# Mutations in a minibinder against FliS

The binder covers a mostly helical surface of FliS, the flagellar export chaperone from Acidithiobacillus, where charged side chains lie beside leucines, methionines and aromatic rings. Every structure and binding outcome here is predicted by computation, and none is measured.

Target sequence: MPQPSQSPIHYQQPECSQENGTQLMQLGLEGVEAYLLRIRTALERRDYAAKKVAIDRVEHLVQHLLLRLEEQTSRERMIQLDRLYRYLLLKLAYCNMFNDLDALKRCDLVVQDLRLEWSCLHEKAQHGQIPRMIDFNDMLGA

Starting binder, 65 residues: DSRFRYRRRRGIVFLIKALRIARAIADRPDSGSDSNAERFARRAKRLLRALARLRRFLDRILERA

Computed backbone of the complex, before any changes:
């Protein structure tokens, strides 16, 4: 009597890993920095067509990161980060209107603050994930 | 918590719309006279102040929710 071949159990991989989400936010901010450099270069060369493209790209990227914020952090942290992303958008608008390199420098500083905040959240997610995995296995053993 | 997310998303959509208007003002290619340049500067300054007030209003909504 042949044993029926069981189909492998369909693994659900519903891993909403906070580490992966934090990593995506950090990659997004690296993109923001790249576009800010392109804006700076365009303004120094008075290449306003290149500026418009880079401004459009960084605006959409920052808007995307702002909308994703709910998925990636707690409500308390979200309020703090939300302020920084919104400030960045307003300063980008100012920079674009007046071709203002000082406003662009302010944008650079805000992105540095955002990177530090996401680096801190990344480290917490690693430590919290490790202890939770251990606790989860222990609870299953209980 | 869902009311907070709803208010936040509405606020972000409103900000994005205002920024598109700011982009349109910034991207106008033709202000053929000095008076047009002065009108553009006044409109741009008014718009930036309105965006700053909107940001502060959104901050208050997020803190209360």
């Amino acid at each position: 009597m042949p044993q029926p071949s069981q189909s492998p159990i369909h693994y659900q991989q519903p891993e909403c890993s906070q580490e992966n989400g934090t990593q995506l936010m950090q990659l997004g901010l690296e993109g923001v920095e790249a576009y800010l450099l392109r804006i700076r270069t365009a303004l120094e060369r008075r290449d306003y067509a290149a500026k418009k493209v880079a401004i459009d790209r960084v605006e959409h990227l920052v808007q995307h990161l702002l909308l994703r914020l709910e998925e990636q952090t707690s409500r308390e942290r979200m309020i703090q980060l939300d302020r920084l992303y919104r400030y960045l958008l307003l300063k980008l608008a100012y920079c674009n209107m007046f071709n203002d390199l000082d406003a662009l420098k302010r944008c650079d500083l805000v992105v540095q603050d955002l990177r530090l905040e996401w680096s801190c959240l990344h480290e917490k997610a690693q430590h919290g994930q490790i202890p939770r995995m251990i606790d989860f296995n222990d609870m299953l053993g209980a | 918590d869902s009311r907070f997310r709803y208010r936040r998303r509405r606020g972000i959509v409103f900000l994005i719309k205002a920024l598109r208007i700011a982009r349109a003002i910034a991207d106008r290619p033709d202000s053929g006279s000095d008076s047009n340049a002065e009108r553009f500067a006044r409109r741009a300054k008014r718009l930036l102040r309105a965006l700053a007030r909107l940001r502060r209003f959104l901050d208050r909504i997020l803190e209360r929710a």

The binder lays two helices on this surface. On helix 1, R8, R9 and R23 form salt bridges with acidic target residues, while I12 and L19 meet target leucines. Helix 2 runs from target M97 past L90 to R86 and R83. Each design is made from the best one so far, the incumbent, and compared with it.

## R55N

R55N, on binder helix 2, gives a large predicted gain and becomes the incumbent. The original arginine rests against target R86, placing like charges together. Asparagine hydrogen-bonds to R86 through both side chain and backbone and also touches target L90. Elsewhere, binder L48 picks up target A93. Replacing charge repulsion with a short, neutral hydrogen-bonding partner probably explains the gain.

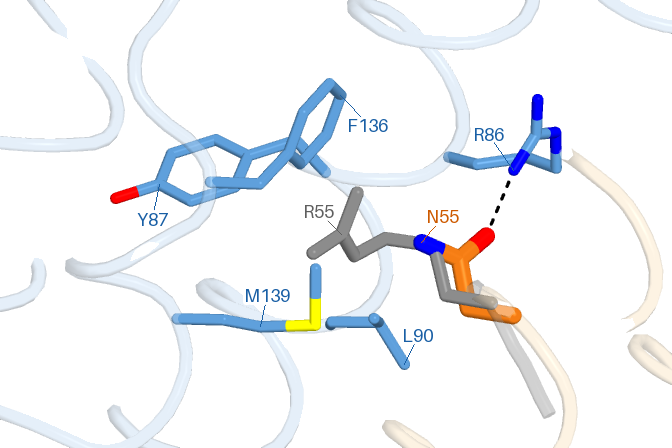
R55N beside target R86, Y87, L90, F136 and M139, with the old side chain gray, the new one orange and target residues blue. Throughout, dashed lines are the polar contacts of just the one model drawn; some don't hold up in repeat predictions, and the text doesn't count them.

## A44V

With A44V, on helix 2, the design is less likely to bind, by the model, so alanine stays. Both side chains sit against target M97 and F98. Binder L62 gains target I79, but binder F4 loses it, and binder L48 loses target A93. Valine suits a nonpolar patch chemically, yet its branched shape may crowd a close fit.

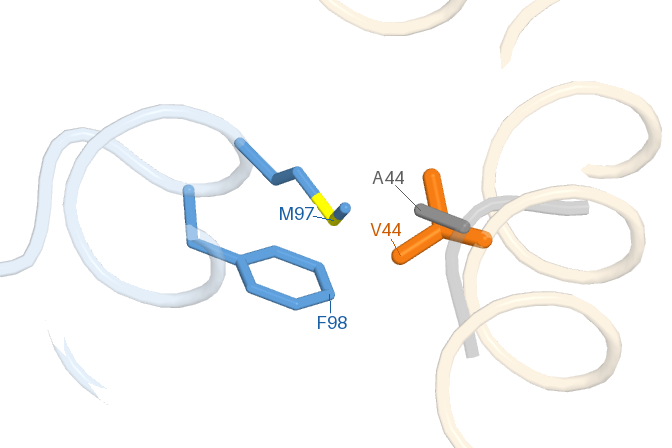
A44V next to target M97 and F98.

## A22K

A22K, on helix 1, brings a predicted loss and is dropped. Lysine only grazes target M97, as alanine does, while binder L47 loses its contact with that methionine. A long, charged side chain that finds no partner may disturb the nonpolar packing nearby.

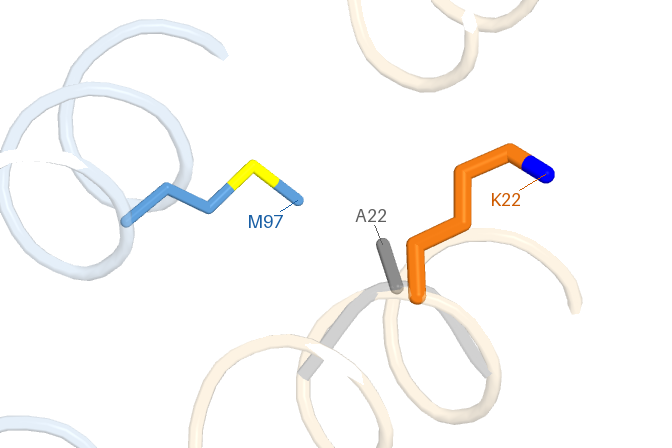
A22K with target M97.

## A41R

A predicted gain follows from A41R, on helix 2, and the mutation joins R55N in the incumbent. Alanine scarcely reaches target F98, whereas arginine lies against it. Reach is the likely advantage, since arginine's long stem and flat, charged tip can both interact well with an aromatic ring.

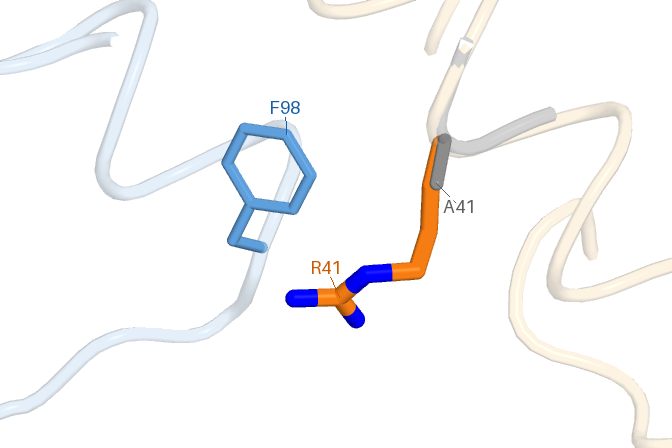
A41R alongside target F98.

## D27T

The model rates D27T, on helix 1, less likely to bind, and the incumbent stands. Aspartate touches target K52 and hydrogen-bonds to target N96. Threonine loses that bond and hardly meets K52. Removing a negative charge beside a lysine may add to the cost, which a new contact between binder D59 and target R83 does not offset.

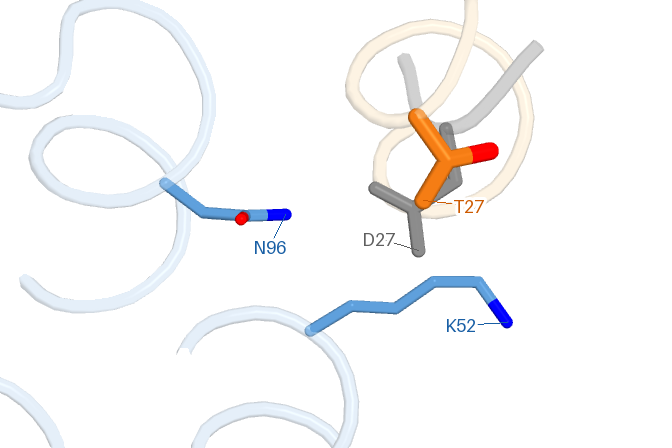
D27T near target K52 and N96.

## L19H+L48I

Together, L19H+L48I yield a predicted gain, and both are carried forward. On helix 1, histidine keeps leucine's contact with target L89. On helix 2, isoleucine retains target A93, Y94 and M97 and exchanges F98 for L90.

Elsewhere, binder D59 settles against target R83, while binder E63 loses its salt bridge there and binder N55 leaves target L90. Isoleucine may fit the nonpolar patch better, or histidine may suit partly polar surroundings, but neither mutation is tested alone.

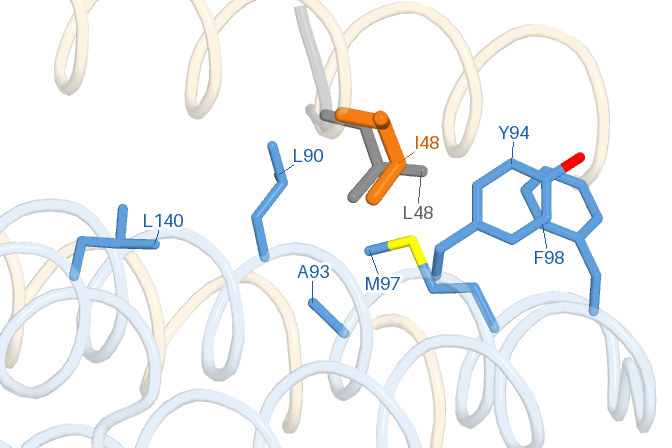
L48I among target L90, A93, Y94, M97, F98 and L140.

## P29A

P29A, on helix 1, makes the design more likely to bind, by the model, and enters the incumbent. Neither proline nor alanine has a stable target contact, but the neighbors change. Binder I25 now meets target M97, and binder D30 rests on target Y48 and forms a salt bridge with target K51. Some contacts go, including binder I48 with target M97 and the backbone hydrogen bond from binder A65 to target R75. Removing proline's backbone constraint plausibly lets this end of the helix settle against FliS.

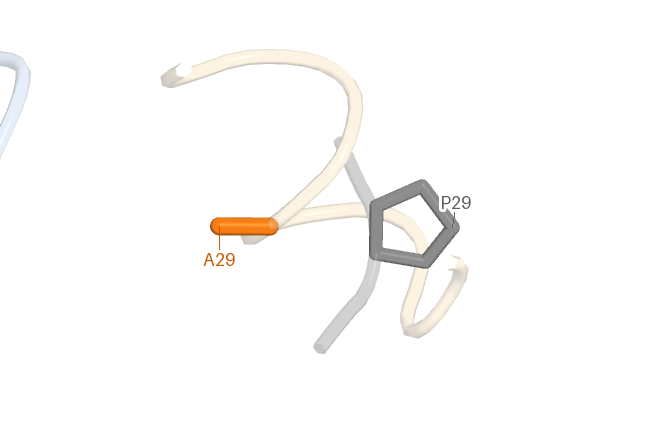
P29A, with the old binder overlaid on the new pose and no target residue close enough to draw.

## F4L

F4L leaves predicted binding about the same, and phenylalanine is retained. Near the start of helix 1, its ring contacts target R75 and M78. Leucine keeps only R75, while binder A65 regains its backbone hydrogen bond to that residue. These changes may cancel, or the M78 contact may matter little.

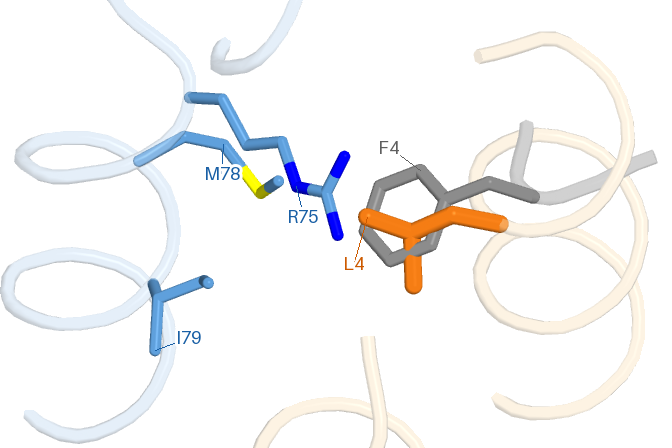
F4L beside target R75, M78 and I79.

## H19Y+A52L

The pair H19Y+A52L produces a large predicted loss and is discarded. On helix 1, tyrosine extends beyond target L89 to E59, L92 and A93. On helix 2, leucine adds target M139 and L140 to alanine's contact with F136.

However, binder N55 loses its backbone hydrogen bond to target R86, binder R23 stops packing against target E59, and binder I25 leaves target M97. The added bulk may shift the binder off more useful contacts, though the blame cannot be assigned to either mutation.

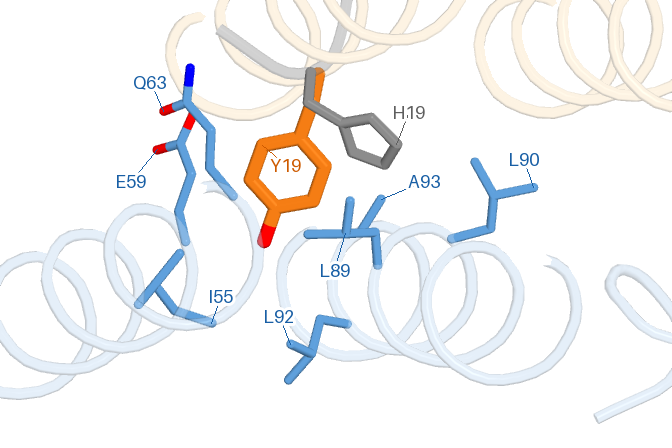
H19Y amid target I55, E59, Q63, L89, L90, L92 and A93.

## A44I

By the model, A44I is less likely to bind, so the incumbent keeps alanine. Isoleucine contacts the same target residues, M97 and F98, but binder I25 and F40 both lose M97. Binder I48 trades target A93 for M97, and binder D27 gains a salt bridge with target K52. As with valine, a larger side chain seems to disrupt its neighbors' packing.

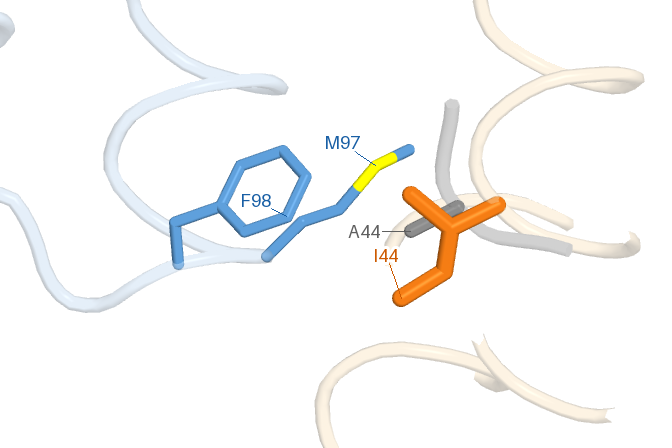
A44I against target M97 and F98.

## K45R+L58K

K45R+L58K, both on helix 2, result in a predicted loss, and neither is kept. Binder K45 lies against target L140, whereas arginine merely brushes target F98. Binder L58 rests on target R86, whereas lysine finds no lasting contact, perhaps because the like charges repel. Target L90 also switches from binder L51 to A52. Each mutation gives up packing, so either could be responsible.

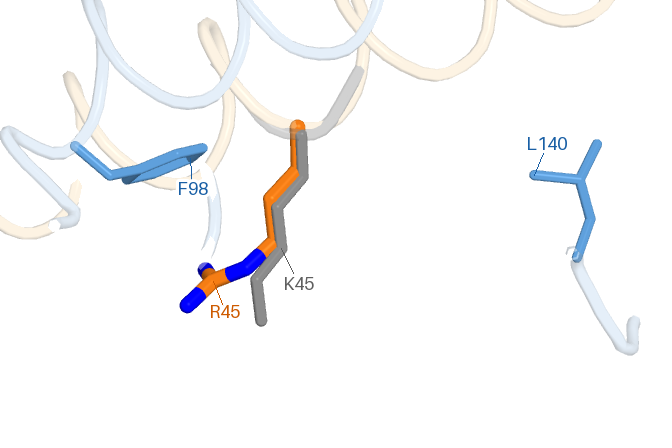
K45R with target F98 and L140.

## I25M

Predicted binding is essentially unchanged by I25M, on helix 1, and isoleucine stays. Both side chains contact target M97, and no other contacts change. The position appears to accept either nonpolar shape.

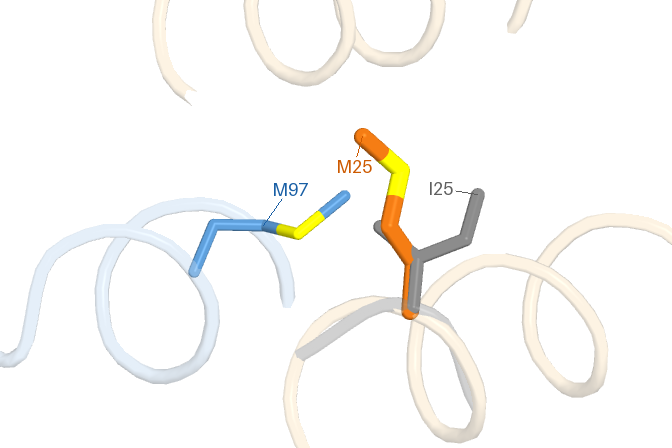
I25M next to target M97.

## N55M

N55M registers a predicted loss and is set aside. Methionine preserves the backbone hydrogen bond to target R86 and the packing against R86 and F136, and it adds target L90. What disappears is the side-chain hydrogen bond to R86. Both arginine and methionine lack that bond and fare worse than asparagine, suggesting that it is worth more here than extra nonpolar surface.

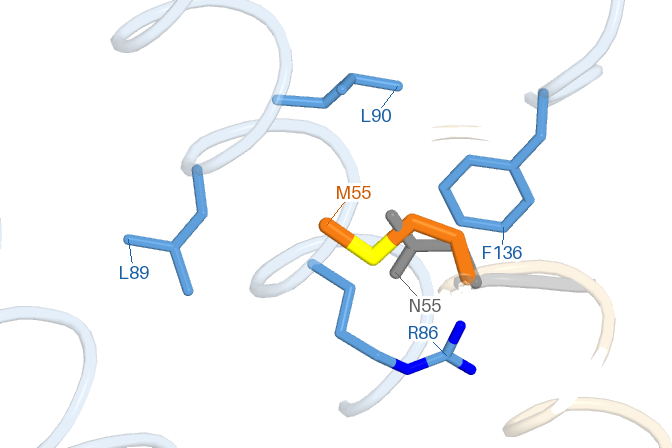
N55M beside target R86, L89, L90 and F136.

## R49K

R49K, on helix 2, makes no clear difference to predicted binding and is not adopted. Arginine touches L140 in a target loop, while lysine keeps the charge but has no consistent partner. That contact seems to contribute little.

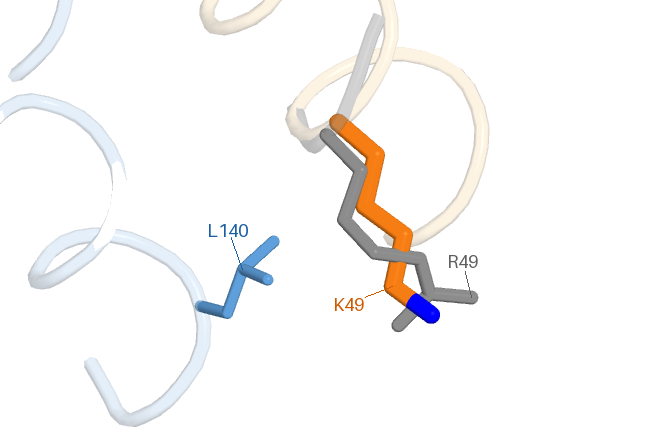
R49K near target L140.

## H19N

With H19N, the model finds the design far less likely to bind, and histidine remains. Its ring sits against target L89, while the smaller asparagine only skims target E59, Q63 and L89. Binder R23 shifts its packing from target E59 to D56, as it does in the tyrosine design, and target M97 loses binder F40 while regaining I48. Position 19 may need enough bulk to reach L89 without unsettling its neighbors, which both leucine and histidine could supply.

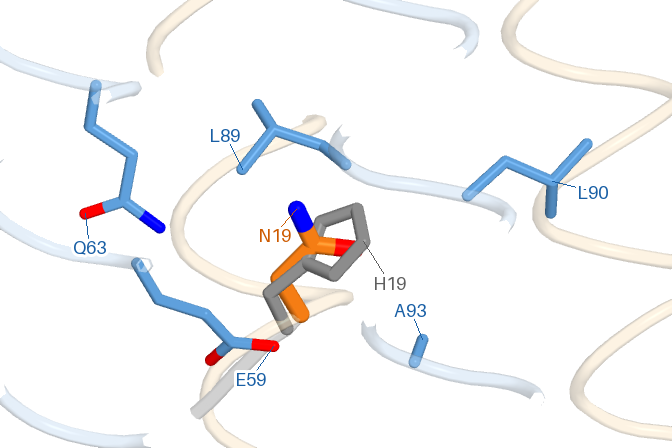
H19N among target E59, Q63, L89, L90 and A93.

## R9Y

R9Y, on helix 1, comes out about level in predicted binding, so the incumbent holds. Arginine's salt bridges with target E70 and E71 give way to tyrosine packing against target L67. Binder R5 forms a new salt bridge with E70, which together with that packing may compensate.

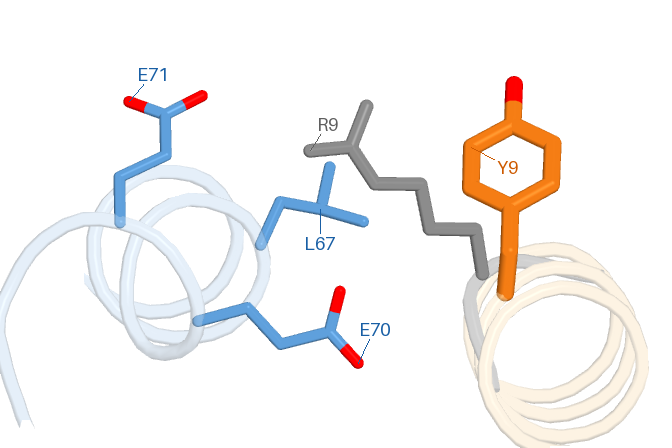
R9Y with target L67, E70 and E71.

## The resulting binder

The best design overall is L19H+P29A+A41R+L48I+R55N. It shows a large predicted gain over the start, and its interface is modelled with confidence.

Final sequence: DSRFRYRRRRGIVFLIKAHRIARAIADRADSGSDSNAERFRRRAKRLIRALARLNRFLDRILERA

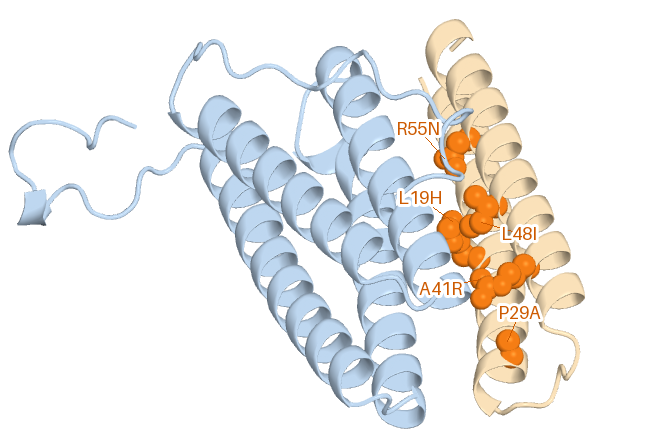
The whole final complex, with the target pale blue, the binder pale orange and side chains that differ from the start as orange spheres.

## What FliS wants from a binder

On binder helix 2, the predictions favor a short, neutral hydrogen-bonding side chain at position 55, where asparagine suits target R86 better than arginine or methionine. They favor small alanine at 44, against target M97 and F98, and arginine over alanine at 41, although its F98 contact does not persist clearly in the final model. Nonpolar binder I48 covers target A93 and Y94, but its benefit is seen only together with H19.

On helix 1, the predictions favor a medium-sized side chain such as histidine at 19, against target L89, aspartate at 27 near target K52, and alanine over proline at 29. Binder R8 and R23 retain salt bridges to acidic target residues, though neither is tested by mutation. Binder positions 4, 9, 25 and 49 tolerate the replacements tried.

The model disfavors branched bulk at binder position 44, lysine at 22, threonine at 27 and asparagine at 19, along with the pairs H19Y+A52L and K45R+L58K. Added packing appears to be a poor trade when it costs hydrogen bonding to target R86 or disturbs the binder's nonpolar cluster around target M97.